The site on the ribonuclease P protein component from Desulfurobacteriaceae poses a mixed chemical problem. A patch of phenylalanine, tyrosine and isoleucine side chains lies among polar and charged groups, many of them lysines, so a binder that covers it meets both oily and water-loving surfaces. The binder here is a helical minibinder of 94 residues.

Target sequence: MEKKINFTFKKHERLRKQSDFKRVFDSGKSLGGVTVAFYFVSNNVDYPRAGFIASKKISKRAVDRNRAKRLMREVFRLNKHKLKPVDIIFIARKGILGKKYHDVESDFLKLAKKADILREE

Starting binder sequence: MSEEKISEERKEELEEELERLMEEYAASGNSDEIFKEAIDVAEELAKQYRKSDEKSEFAYKLHEMKKLIEKTKDEKMRKEQLKELDEVWKLLDQ

A model of the two together, with the target as the first chain:
């Protein structure tokens, strides 16, 4: 039987509750790279969940912030099957401006390895 | 009614004011007087953001405020300022 990887970013995989955001910020660890940083903490569900932040600190232009969030969301969507069950808050850094998917994915995966949140293959 | 929706323009004005107040707060050595002004603005913004799809951006702002407050040297004042920030989190979570 072939395992089927579902790349859809489902609603239950989205961090929504402010108590979850506060918990991740207060209790989680953080790592930062050129394009993204993230806060992360183990969760009590069996799948990774993500939230995405692009503040006006990286750009006053909404189009830039929205693109940054789309890039981070795509990185999570296409790589979530590789992750341990953690809650992750992605935070865009200024270095994400003008970057493409593979730049952000490479940066994230390096950080995820360092954070020890990648599953064994 | 204590929780009226405000215009997007007014919300932007409050966000700019909060940023200015937090800059002044840090420059003043974490003045409690300036902090009280900032908390009043943050409370209003929390009421606006709790039903918004931009809750996470505001939650991150609260986290950034926490990091600044943690630098307050007076332990008693720092604890009180953190307590007031926790009340803003409760407003956001309602």

All structures and outcomes are computed rather than measured, with effects on binding estimated from the modelled interfaces.

At the start, helix 3 of the binder lays Y60 and H63 across the hydrophobic patch, helix 4 meets target Q18 and K22, and helix 1 reaches target K56. Substitutions are always in the binder. Each candidate is built on and compared with the template, meaning the best design so far.

The first candidate makes two substitutions in helix 3, K to Q at position 55 and H to L at position 63. K55 rests against target Q18, while H63 contacts target F25 and Y39 and hydrogen-bonds to the latter. The candidate is predicted to bind worse and is set aside. Q55 gains a hydrogen bond to target Q18, and L63 keeps both aromatic neighbours but loses the bond to Y39. That loss may contribute, as may binder K61 now lying near the like charge of target K57.

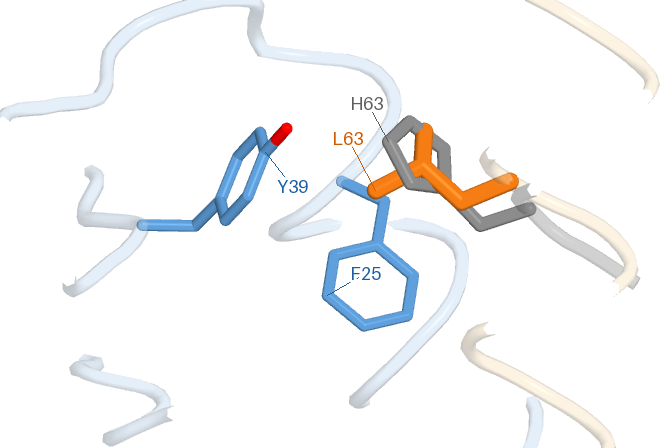
H to L at position 63 beside target F25 and Y39, with the old side chain gray, the new one orange and target residues blue. Only one of the repeated predictions is pictured each time, with dashes for its possible hydrogen bonds; only those that persist from model to model count as bonds in the text.

Next come S to D at position 56, where the helix 3 serine touches target F21 and I53, and D to A at position 93, where the helix 4 aspartate lies against target Q18. This pair is predicted to bind better and becomes the template. D56 keeps the F21 contact and hydrogen-bonds to target Q18, which A93 only grazes. The new bond is a plausible cause, although the two substitutions are not separated.

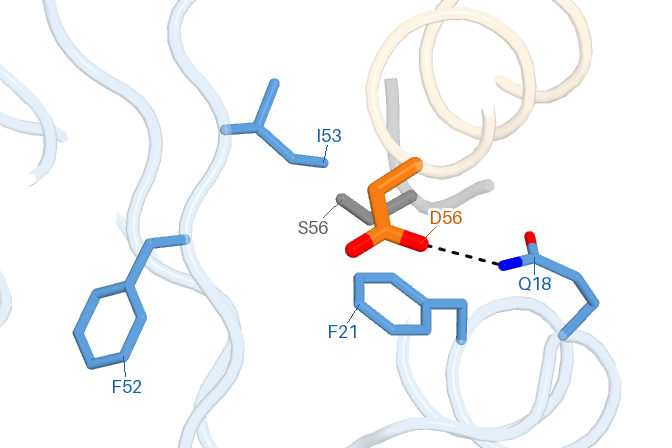
S to D at position 56, with target Q18, F21, F52 and I53.

In this template, E12 of helix 1 only brushes target K56, and I39 of helix 2 has no stable partner on the target. With E to K at position 12 and I to V at position 39, predicted binding is about the same, and the template stays. Neither new residue holds a target contact, which suggests that both positions are peripheral.

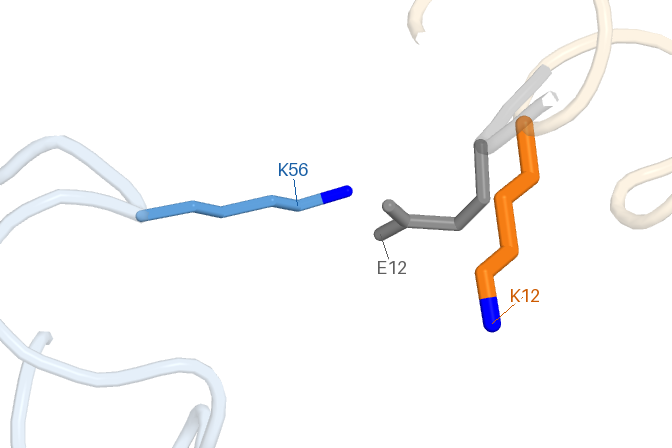
E to K at position 12, with target K56.

K to G at position 66 replaces a helix 3 lysine that forms a salt bridge with target D26, and A to V at position 93 enlarges the residue beside target Q18. The result is predicted to bind far worse. V93 settles against target Q18 and S19, but G66 loses the bridge. The missing charge pair and glycine's low helix propensity are likely causes, though valine may share the blame.

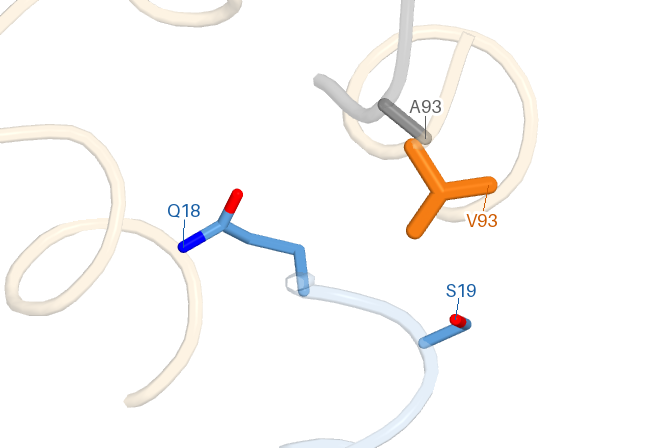
A to V at position 93, with target Q18 and S19.

Binder E15 in helix 1 and E64 in helix 3 form salt bridges with target K56 and K57, respectively. A candidate with E to F at position 15 and E to V at position 64 is predicted to bind worse. Neither hydrophobic side chain finds a lasting contact. Binder E57 also shifts its hydrogen bond from the backbone of target A54 to that of K56 and loses its salt bridge with target K69, so the cost may be partly indirect.

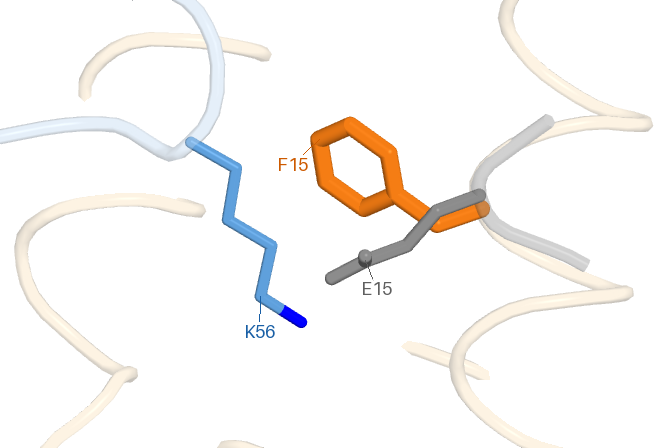
E to F at position 15, with target K56.

E to R at position 54 alters a helix 3 glutamate paired with target K56, while E to Q at position 64 neutralizes the partner of target K57. Predicted binding is worse. R54 puts a positive charge near K56, and Q64 scarcely reaches K57. Repulsion is a reasonable explanation, together with binder E57 again losing its links to target A54 and K69.

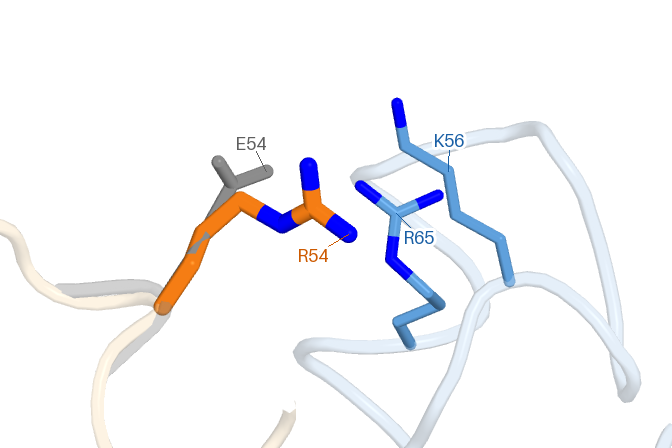
E to R at position 54, with target K56 and R65.

Another candidate combines E to L at position 64, the partner of target K57, with K to R at position 67, which lightly touches target Y39. Binding is predicted to be essentially unchanged, and neither substitution is kept. R67 remains a glancing contact and L64 makes no stable one. The bridge to K57 therefore looks dispensable, and the two preceding setbacks may owe more to their other changes.

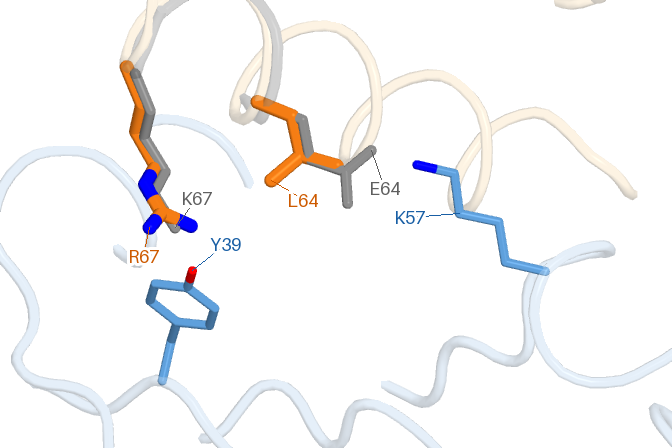
E to L at position 64 and K to R at position 67, with target Y39 and K57.

Binder E57 lies against target I53 and A54, hydrogen-bonds to the A54 backbone and pairs with target K69, while binder K66 pairs with target D26. Changing E to M at position 57 and K to Y at position 66 gives a design predicted to bind far worse. It cannot be placed reliably on the target, so its contacts are unknown. Removing both salt bridges at once probably leaves helix 3 poorly anchored.

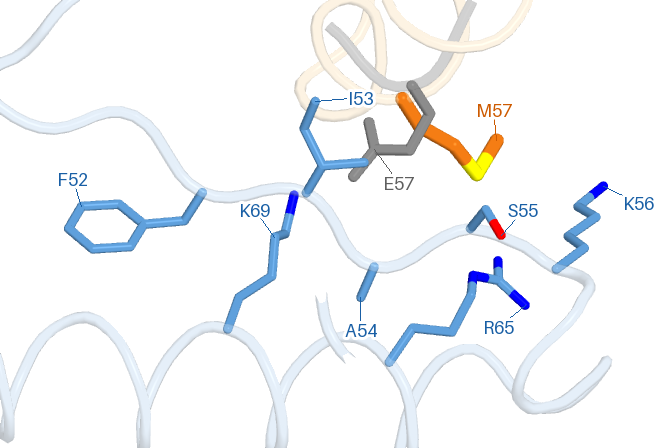
E to M at position 57, with target residues including I53, A54 and K69.

K to N at position 55 changes a neighbour of target Q18, and Y to K at position 60 replaces the ring that sits on target F25, I53 and I91. Far worse binding is predicted, and the binding arrangement is uncertain. Putting a charge where an aromatic ring covered a hydrophobic patch is the likelier cause, although N55 is not tested alone.

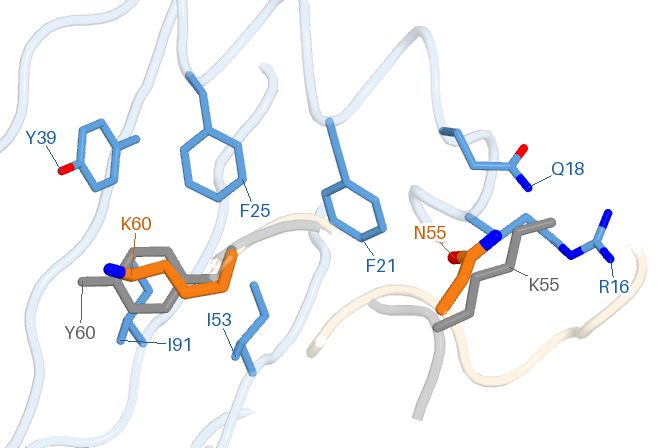
Y to K at position 60 and K to N at position 55, with target residues including Q18, F25, I53 and I91.

The next pair is K to A at position 55, against target Q18, and A to S at position 59, a helix 3 residue that skims target Q18 and F25. The candidate is predicted to bind better, and both substitutions enter the template. A55 still contacts Q18, S59 lightly touches target Q18, F21, F25 and I53, and binder W89 now reaches F25. Removing a long, positive side chain may let the helices settle more closely on this basic surface, but neither substitution can be credited alone.

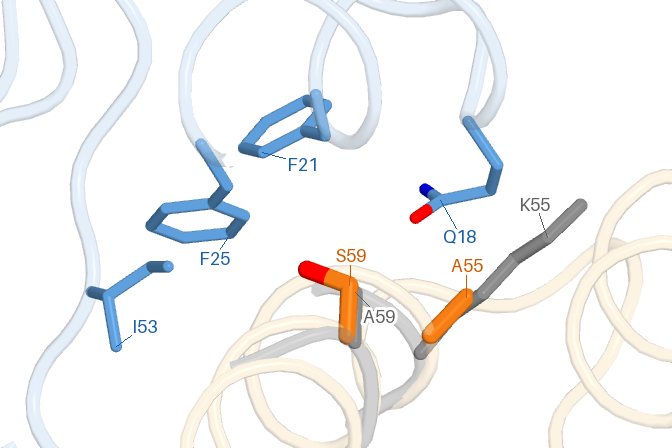
A to S at position 59 and K to A at position 55, with target Q18, F21, F25 and I53.

Binder D56 hydrogen-bonds to target Q18 and contacts target F21, while A93 sits at the fringe of Q18. With D to I at position 56 and A to D at position 93, the design is predicted to bind far worse. I56 contacts target F21 and I53, and D93 contacts Q18, but the hydrogen bond is gone. Binder A55 and W89 also lose their contacts with target Q18 and F25, respectively. Hydrophobic contact at position 56 seems a poor exchange for the polar bond.

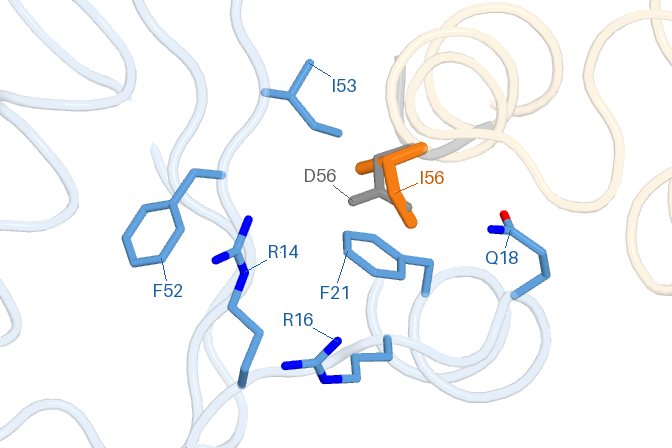
D to I at position 56, with target residues including Q18, F21 and I53.

D to T at position 56 and K to V at position 66 replace the partners of target Q18 and D26. This candidate is predicted to bind far worse than the template. T56 lies on target F21 and I53 without bonding to Q18, V66 has no lasting target contact, and binder W89 leaves target F25. Two lost polar links may explain the drop, and β-branched residues also suit helices poorly.

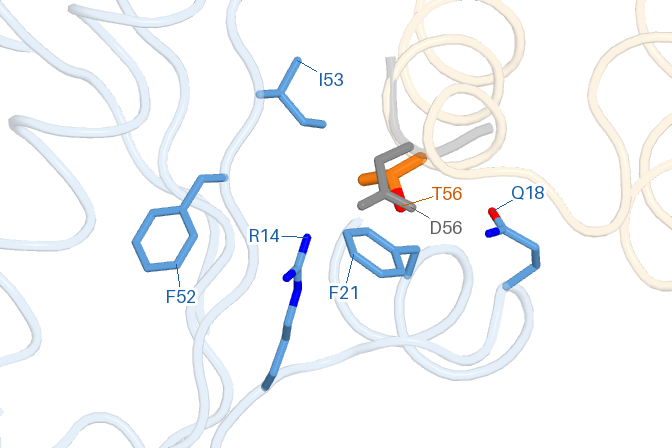
D to T at position 56, with target residues including Q18, F21 and I53.

A to K at position 55 and D to N at position 56 alter adjacent residues that both meet target Q18. The prediction is for worse binding. K55 still touches Q18, and N56 keeps both the hydrogen bond and the target F21 contact, though binder W89 loses target F25. The direct contacts explain little here. Both substitutions make the binder more positive, which may be unfavourable against a basic target.

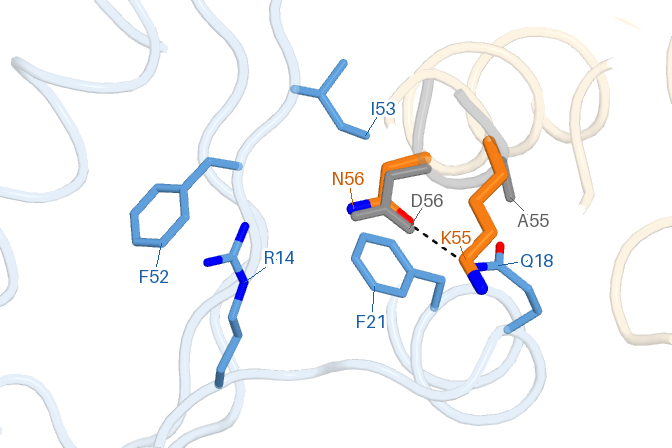
D to N at position 56 and A to K at position 55, with target residues including R14, Q18 and F21.

E to H at position 57 replaces the link to target A54 and K69, and S to P at position 59 changes a residue hovering over the hydrophobic patch. Together they are predicted to make binding far worse. H57 only grazes target I53, P59 contacts target F21, and binder D56 loses its bond to target Q18. Proline probably distorts helix 3, compounding the loss of the acidic group.

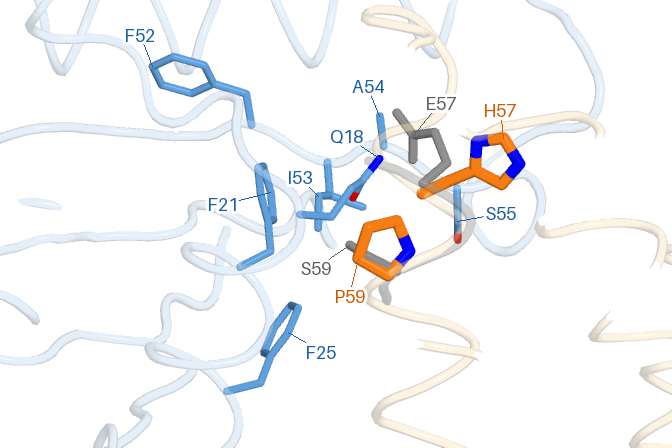
E to H at position 57 and S to P at position 59, with target residues including F21, I53 and A54.

S to A at position 59 revisits that lightly touching serine, alongside L to F at position 92, where helix 4 meets target Q18. The design is predicted to bind worse. A59 contacts target F21, and F92 adds a backbone hydrogen bond to Q18, but binder D56 loses its own bond to Q18 and binder E57 its bridge to target K69. The local gains seem to come with a shift that disrupts more useful interactions.

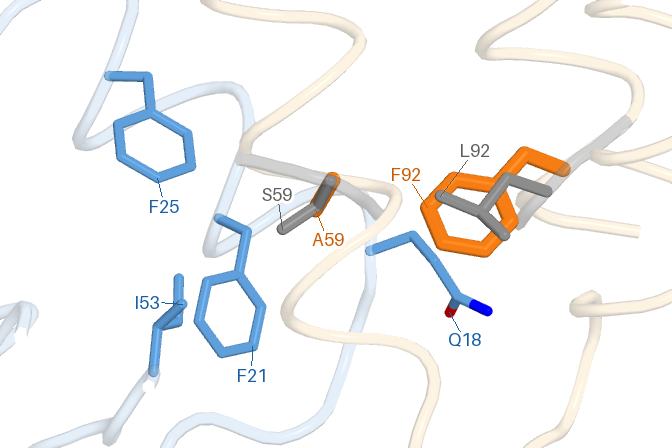
S to A at position 59 and L to F at position 92, with target Q18, F21, F25 and I53.

E to D at position 15 shortens the partner of target K56, and D to Y at position 53 changes a helix 3 residue with no stable target contact. Predicted binding hardly moves, so the template is retained. Neither new residue engages the target, suggesting that the bridge from position 15 contributes little.

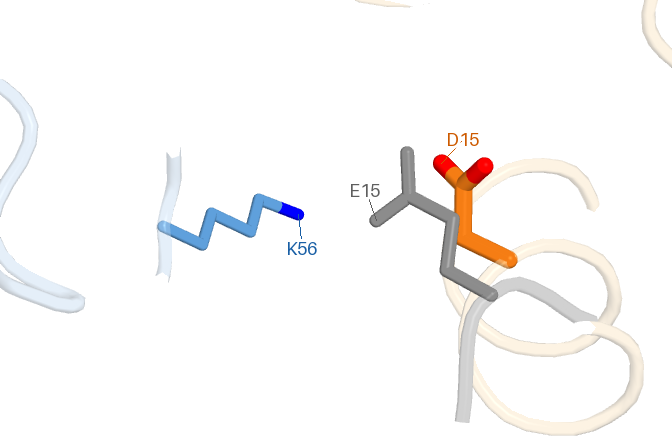
E to D at position 15, with target K56.

Binder E19 in helix 1 holds no target contact, and A93 just reaches target Q18. E to D at position 19 with A to D at position 93 leaves predicted binding about level, and the pair is not adopted. D19 stays unengaged, while D93 hydrogen-bonds to the backbone of target Q18 and S19 and to the S19 side chain. These bonds may only repay the cost of shedding water. Tolerance of D93 here points to I56 as the main liability in their earlier pairing.

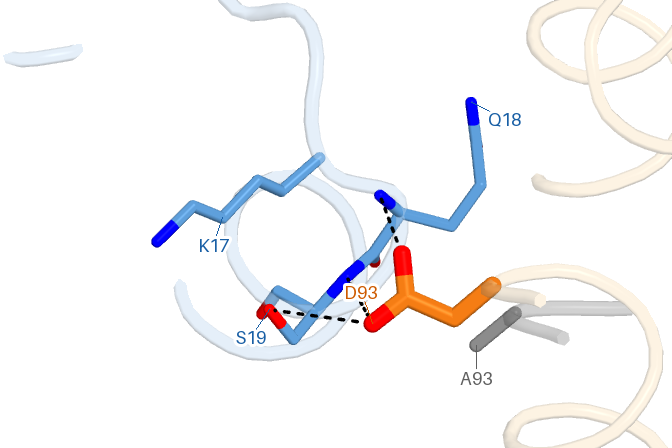
A to D at position 93, with target K17, Q18 and S19.

E to Q at position 15 neutralizes the partner of target K56, and E to D at position 57 shortens the residue linked to target A54 and K69. The candidate is predicted to bind about as well as the template, which stays. Q15 only brushes K56, but D57 keeps both the backbone hydrogen bond and the salt bridge. At position 57, the carboxylate appears to matter more than side-chain length.

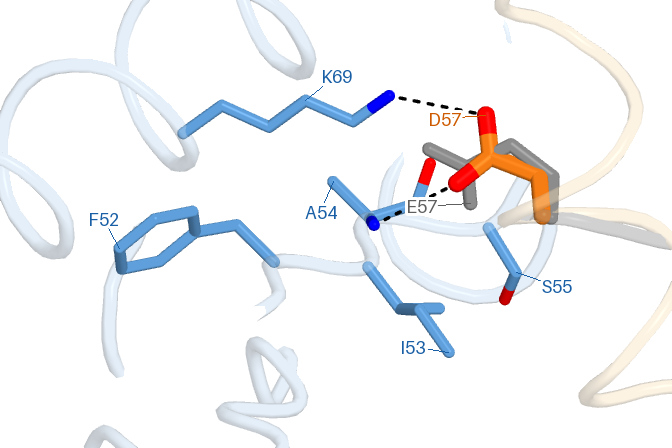
E to D at position 57, with target residues including A54 and K69.

The best design overall carries K to A at position 55, S to D at position 56, A to S at position 59 and D to A at position 93. It is predicted to bind far better than the starting design, and its interface is modelled with confidence.

Final binder sequence: MSEEKISEERKEELEEELERLMEEYAASGNSDEIFKEAIDVAEELAKQYRKSDEADEFSYKLHEMKKLIEKTKDEKMRKEQLKELDEVWKLLAQ

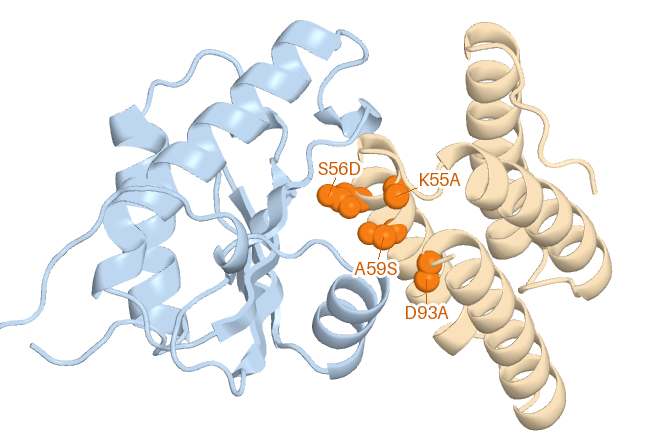
The final complex, with the target pale blue, the binder pale orange and side chains that differ from the start as orange spheres.

The predictions favor a binder whose helix 3 covers the hydrophobic patch and secures it with well-placed polar groups. At the centre, aromatic Y60 lies on target F25, I53 and I91, and H63 combines ring contact with a hydrogen bond to target Y39. Around them, the preferred residues are aspartate at position 56 for target Q18, either acidic residue at 57 for target A54 and K69, and lysine at 66 for target D26. Small side chains, alanine at 55 and serine at 59, do well together. From helix 4, W89 and L92 cover target Q18, W89 also reaches target K22 and F25, and D86 pairs with K22. Positions 12, 15, 64 and 93 appear more forgiving.

Because the substitutions come in pairs, these individual preferences remain inferences. With that limit, the predictions argue against a positive charge at positions 54, 55 or 60, against trading the charged groups at 56, 57 and 66 for uncharged ones, and against glycine or proline within helix 3.